# Minibinder edits against a HigA2-like helix-turn-helix protein

A tyrosine on an extended stretch near the target's N-terminus was the most distinctive residue of the site, with side chains from both a strand and a helix of the binder gathered around it. The target was a HigA2-like helix-turn-helix domain-containing protein, and the binder a 68-residue minibinder. All structures and binding effects here were a model's estimates, and none was measured.

Target sequence: MKKKIEYTESCGNVFADLGVDAPDEMLAKSRLALEVLKIIKNRKLTQAQAAKILDTDQSQISILKTGDCLQRFTFDRLLSWLTKLDRDVTLTVRHKPRNHESGLLEVSV

Starting binder: NPSSSSLSAIFILVSPGKDENGEEELVMVYFTVDDSTSDEEIEEAIEEILEKYGADSDLTQIQRRFRQ

At the start, the binder's second strand paired with the backbone of target T8 and S10, while its first and third strands met the target's helices. Each mutant was built on the best design so far. Below, target residues are marked as such, and all others belong to the binder.

## P16L

P16L was predicted to make the binder hold the target more tightly, and it was carried forward. Neither residue at this first-strand position made a steady target contact. Elsewhere, K18 and K52 gained hydrogen bonds to the target, while E48 and R64 each lost a contact. Proline lacks a backbone NH, so leucine may simply have suited the strand better.

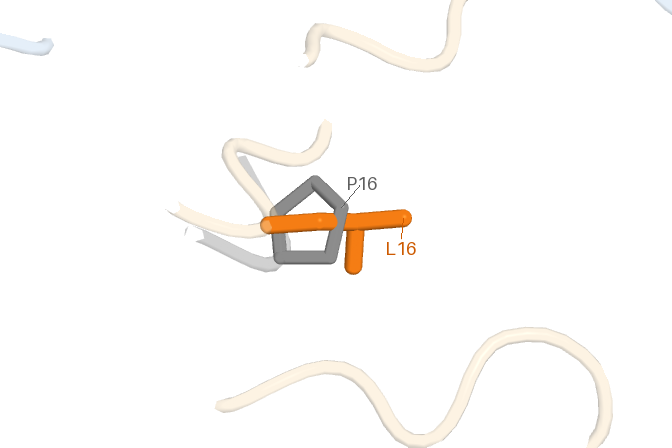
P16L, with no target residue near enough to draw; close-ups show old side chains in gray, new ones in orange and target residues in blue. Dashes in these pictures mark polar contacts in a single prediction; some don't hold up in repeat predictions, and the text doesn't count them.

## E44Q/E48Y/R64H

Versus the best design so far, E44Q/E48Y/R64H was probably the weaker binder, and it was dropped. On the helix, Y48 settled against target Y7, but Q44 lost a faint contact with target K2. On the third strand, H64 gave up arginine's salt bridge to target D68. That loss was a plausible cost, though no edit was tested alone.

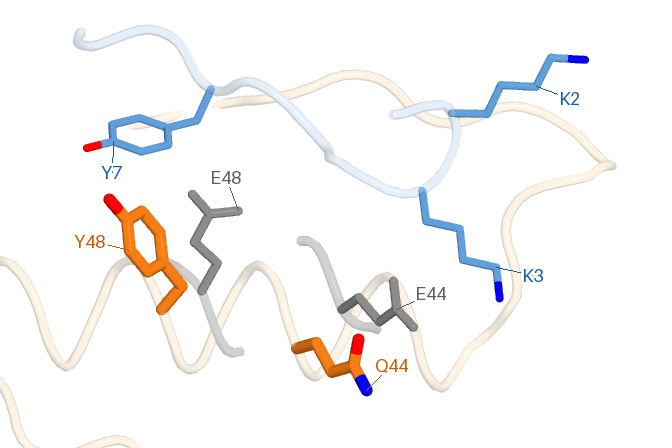
E48Y and E44Q with target K2, K3 and Y7.

## Y53F

The predicted binding of Y53F outperformed the best design so far, and the edit was kept. This helix tyrosine had touched and hydrogen-bonded to target E9. Phenylalanine lost the bond but lay against both target Y7 and E9. On the first strand, I10 and I12 also took over from F11 against target V14, F15 and L18, so the gain may not have been local.

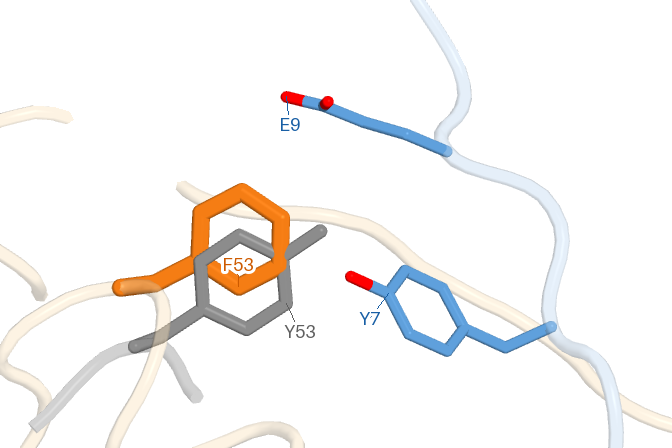
Y53F with target Y7 and E9.

## M28Q

The computed binding verdict for M28Q was a change for the worse, so methionine stayed. Glutamine preserved the second strand's backbone bond to target S10 and the contact with target V14. It traded contact with target L27 for hydrogen bonds to the backbone of target G12 and V14. I10 and I12 lost their hydrophobic contacts, which may have mattered more than the local swap.

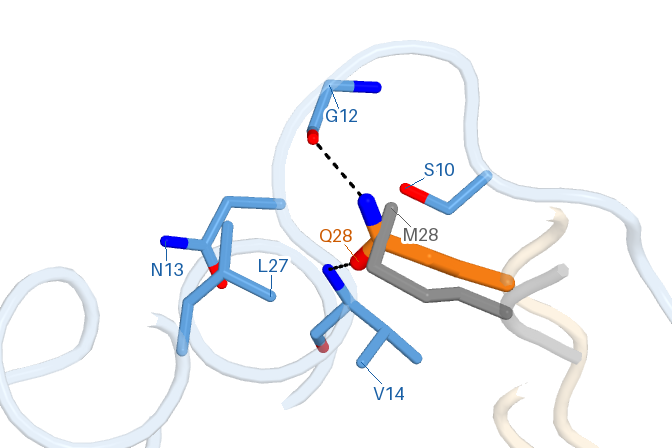
M28Q with target S10, G12, N13, V14 and L27.

## L16E/K52E/D58E

L16E/K52E/D58E behaved in the model as a severely compromised binder and was discarded. L16 had by now come to rest against target L34 and K38, and glutamate lost both contacts. In the loop, E58 lost aspartate's salt bridge to target K65, while E52 still hydrogen-bonded to target Y7. Either loss could have contributed.

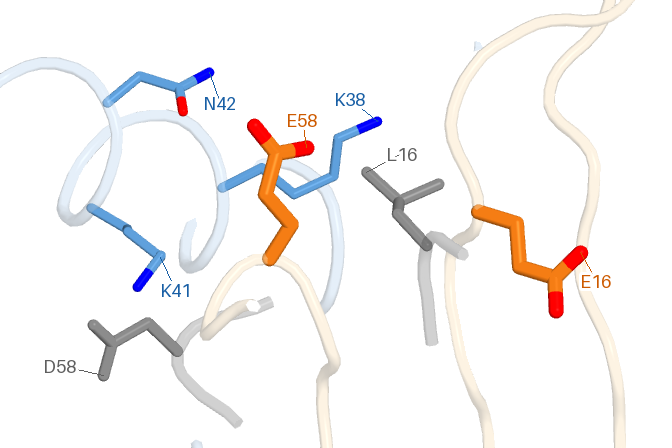
D58E and L16E with target K38, K41 and N42, the old binder overlaid on the new pose.

## F53I

F53I was expected to lose affinity and was not kept. Phenylalanine had reached target Y7 and E9, whereas isoleucine made no steady contact. The shorter, branched side chain apparently could not span the gap as a ring did.

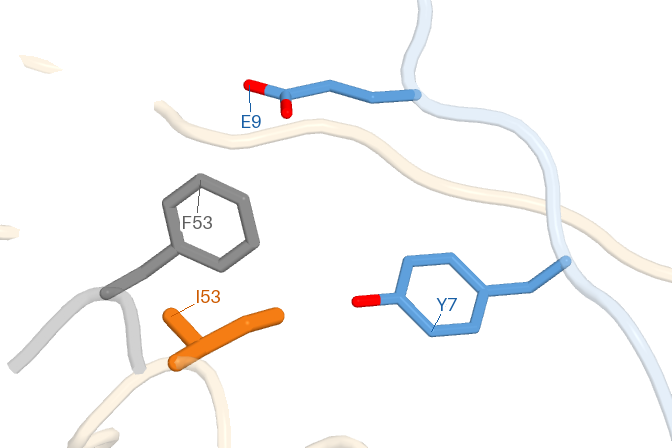
F53I with target Y7 and E9.

## L26F/T60L/Q63I

With L26F/T60L/Q63I, the binder was predicted to hold the target far more loosely, and the mutant was dropped. F26 made fuller contact with target R31 and L34 than leucine had, and position 60 stayed marginal. On the third strand, I63 lost glutamine's packing against target F15 and G67. Added hydrophobic bulk did not help here, but the blame could not be assigned to one edit.

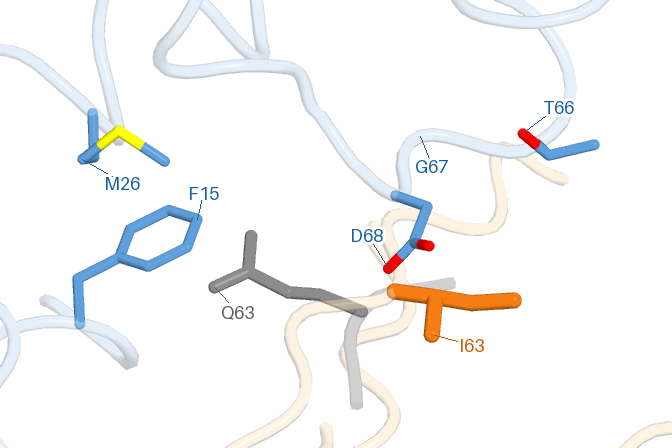
Q63I with target F15, M26, T66, G67 and D68.

## E24L/F31L/T32V

E24L/F31L/T32V was probably about as good a binder as the best design so far, which stayed in place. All three edits lay on the second strand. L24 lost salt bridges to target R31 and K38 but also escaped a like charge, target E35, so these effects may have offset each other. L31 covered target I5 and Y7 as phenylalanine had, and position 32 lost only a faint contact.

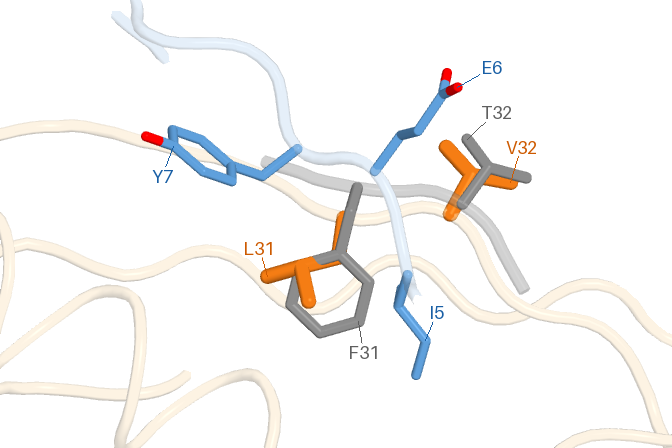
F31L and T32V with target I5, E6 and Y7.

## S15M/A45L/Q61L

In predicted binding, S15M/A45L/Q61L surpassed the best design so far, and all three edits were carried forward. On the third strand, Q61 had hydrogen-bonded to target S30 and the backbone of target L64. Leucine gave up those bonds and nestled among target S30, A33, L34 and K65. L45 touched target I5 as alanine had, and M15 made no steady contact. A better fit to the largely nonpolar patch at position 61 was plausible, though this mutant did not isolate it.

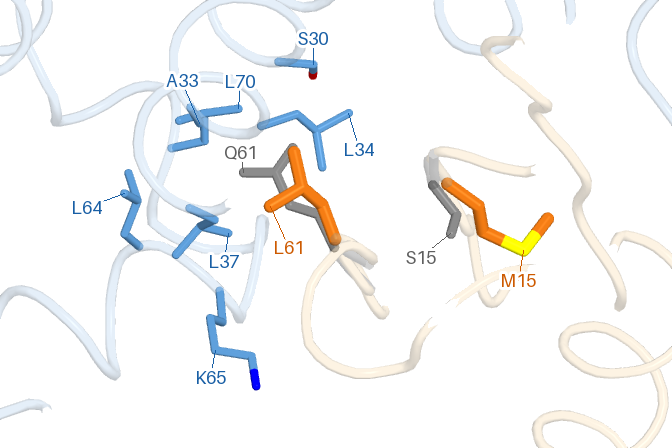
Q61L and S15M with target S30, A33, L34, L37, L64, K65 and L70.

## V33T

For V33T, modelled binding held steady, and the edit was not adopted. Valine had only grazed target I5 from the second strand, so threonine's lack of contact probably cost little.

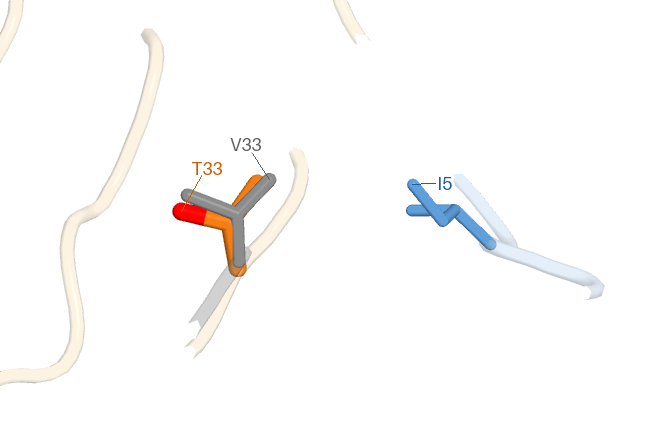
V33T with target I5.

## L61A

L61A behaved as a poorer binder in the prediction, so leucine stayed. Alanine lost the contacts with target S30, A33 and K65 and only brushed target L34. This single edit supported the idea that the patch needed a sizeable side chain to fill it.

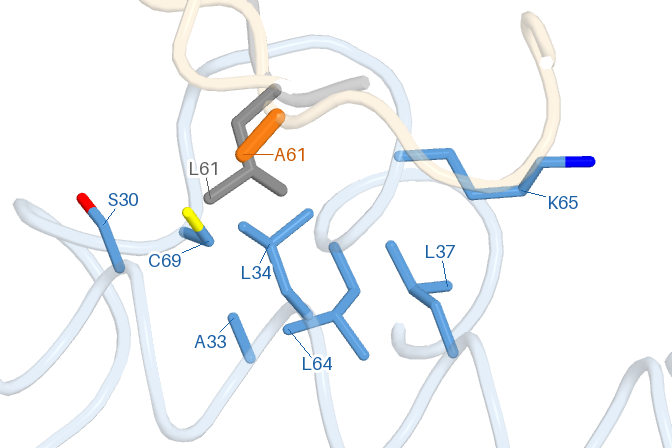
L61A with target S30, A33, L34, L37, L64, K65 and C69.

## M28Q on the S15M/A45L/Q61L background

Here M28Q was expected to keep the affinity of the best design so far, and it was not adopted. Glutamine again held the backbone bond to target S10 and added bonds to the backbone of target G12 and V14, while losing methionine's contact with target N13. This time the I12 contacts were not lost, which suggested that the earlier penalty depended on context.

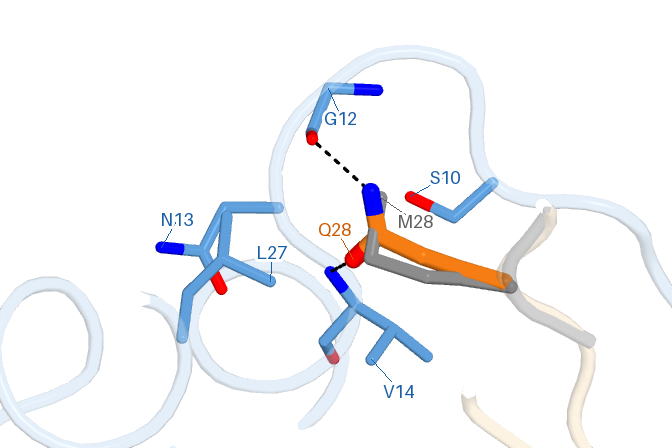
M28Q with target S10, G12, N13, V14 and L27.

## S57A

S57A was predicted to bind just like the best design so far and was left out. The loop serine had skimmed target K65, and alanine formed a backbone hydrogen bond to it. The new bond brought no evident benefit.

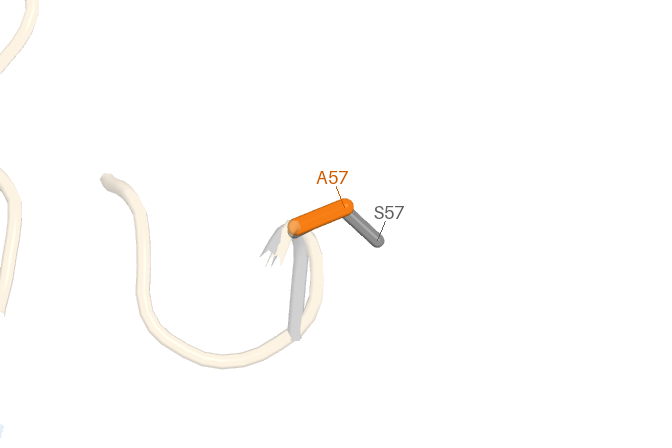
S57A, with no target residue near enough to draw.

## I62V

I62V was probably an equally good binder, and isoleucine was retained. The third strand's backbone bond to target K65 gave way to faint contacts with target K65 through D68. The contacts did not explain why that loss was tolerated.

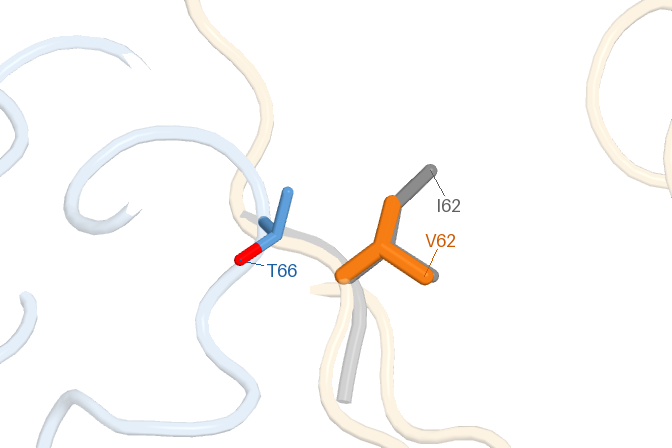
I62V with target T66.

## F11Y

The computed binding of F11Y paralleled the best design so far, and the edit was passed over. Neither ring at this first-strand position made steady target contact, so the hydroxyl presumably had little to affect.

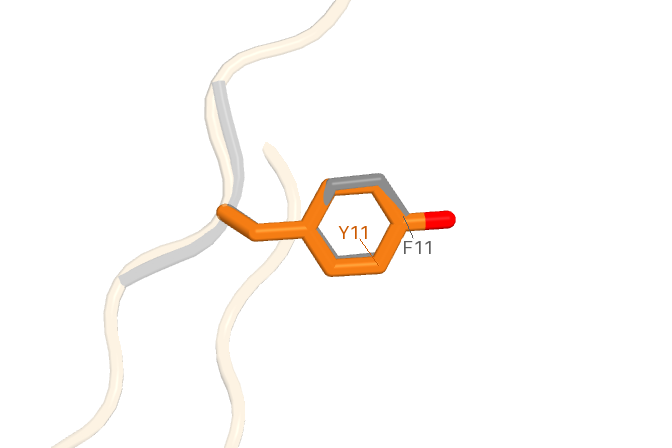
F11Y, with no target residue near enough to draw.

## M28E

The predicted verdict for M28E was unchanged binding, and methionine again stayed. Glutamate kept the bond to target S10, lay against target V14 and L27, and hydrogen-bonded to the backbone of target V14. Strand pairing apparently survived even a charged side chain here.

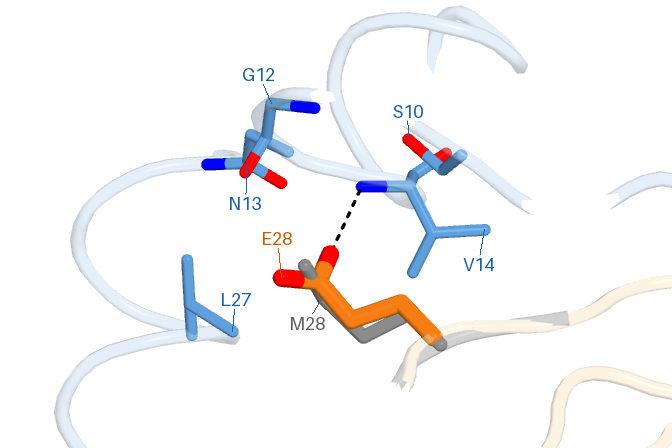
M28E with target S10, G12, N13, V14 and L27.

## D58R

D58R acted as a weakened binder in the model and was dropped. The loop aspartate had formed salt bridges to target K41 and K65. Arginine lost both, and neighboring L59 came away from target K38 and K41. A positive charge probably suited this lysine-rich surface poorly.

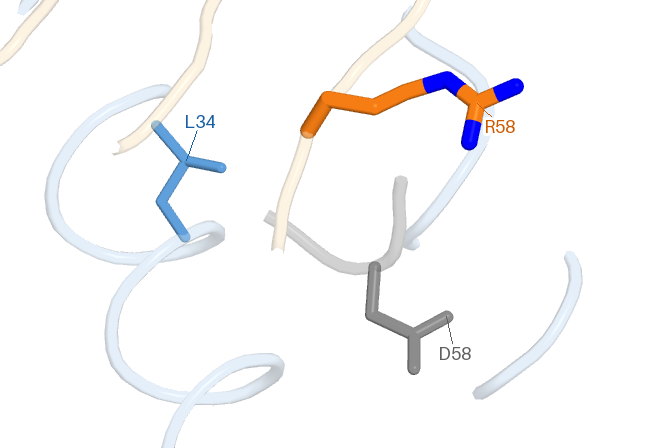
D58R with target L34, the old binder overlaid on the new pose.

## F53Y

F53Y was expected to retain the same affinity, and phenylalanine stayed. Tyrosine touched both target Y7 and E9 and restored the hydrogen bond to the latter. Unlike the original tyrosine, it reached target Y7, suggesting that ring placement mattered more than the hydroxyl.

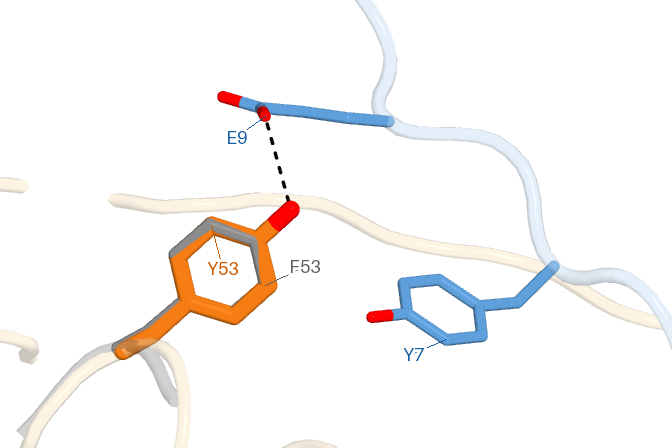
F53Y with target Y7 and E9.

## M28Q/L50K/S57A

M28Q/L50K/S57A was predicted to bind more loosely and was discarded. Q28 made its usual hydrogen bonds, A57 moved against target K38, and helix position 50 had no steady contact before or after. E24, L26 and V27 each lost packing against the target. The other two edits had each been neutral on this background, so L50K or the combination was suspect, perhaps through an effect on the binder's own fold.

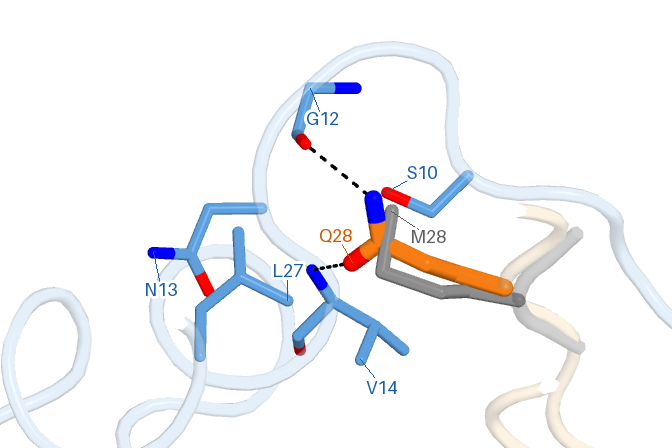
M28Q with target S10, G12, N13, V14 and L27.

## What the target wanted from a binder

The best design overall carried S15M/P16L/A45L/Y53F/Q61L. It was predicted to bind far better than the start, with a confidently modelled interface.

Final binder: NPSSSSLSAIFILVMLGKDENGEEELVMVYFTVDDSTSDEEIEELIEEILEKFGADSDLTLIQRRFRQ

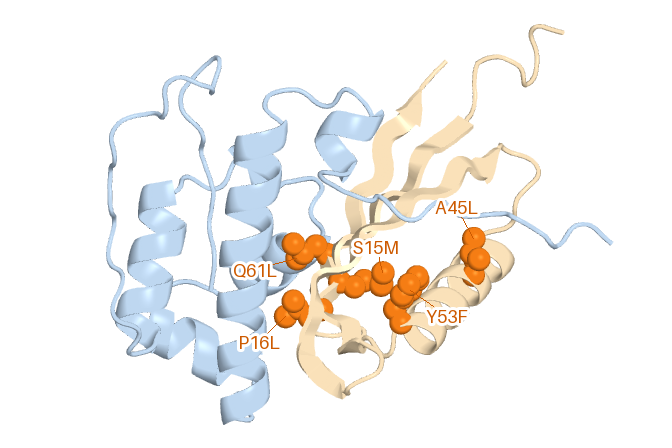
The whole final complex, with the target pale blue, the binder pale orange and side chains that differ from the start as orange spheres.

Along the target's N-terminal stretch, the predictions favored backbone pairing through positions 28 and 30, with nonpolar side chains at 29, 31, 45 and 49 covering target I5 and Y7. Position 53 called for an aromatic ring reaching target Y7 and E9, and on the final background either phenylalanine or tyrosine served. Position 28 also accepted glutamine or glutamate on that background, without predicted gain.

On the target's helices, the predictions favored leucine at 61 against target S30, A33, L34 and K65, leucine at 16 beside target L34, and aspartate at 58 between target K41 and K65. I12 covered target V14, F15 and L18. Conservative edits at 11, 33, 57 and 62 made little difference.

The clearest things to avoid were shrinking L61, replacing the ring at 53 with isoleucine, and putting a positive charge at 58. Losing the contacts of L16, Q63 or R64 also accompanied weaker predicted binding, but only in mutants with several edits.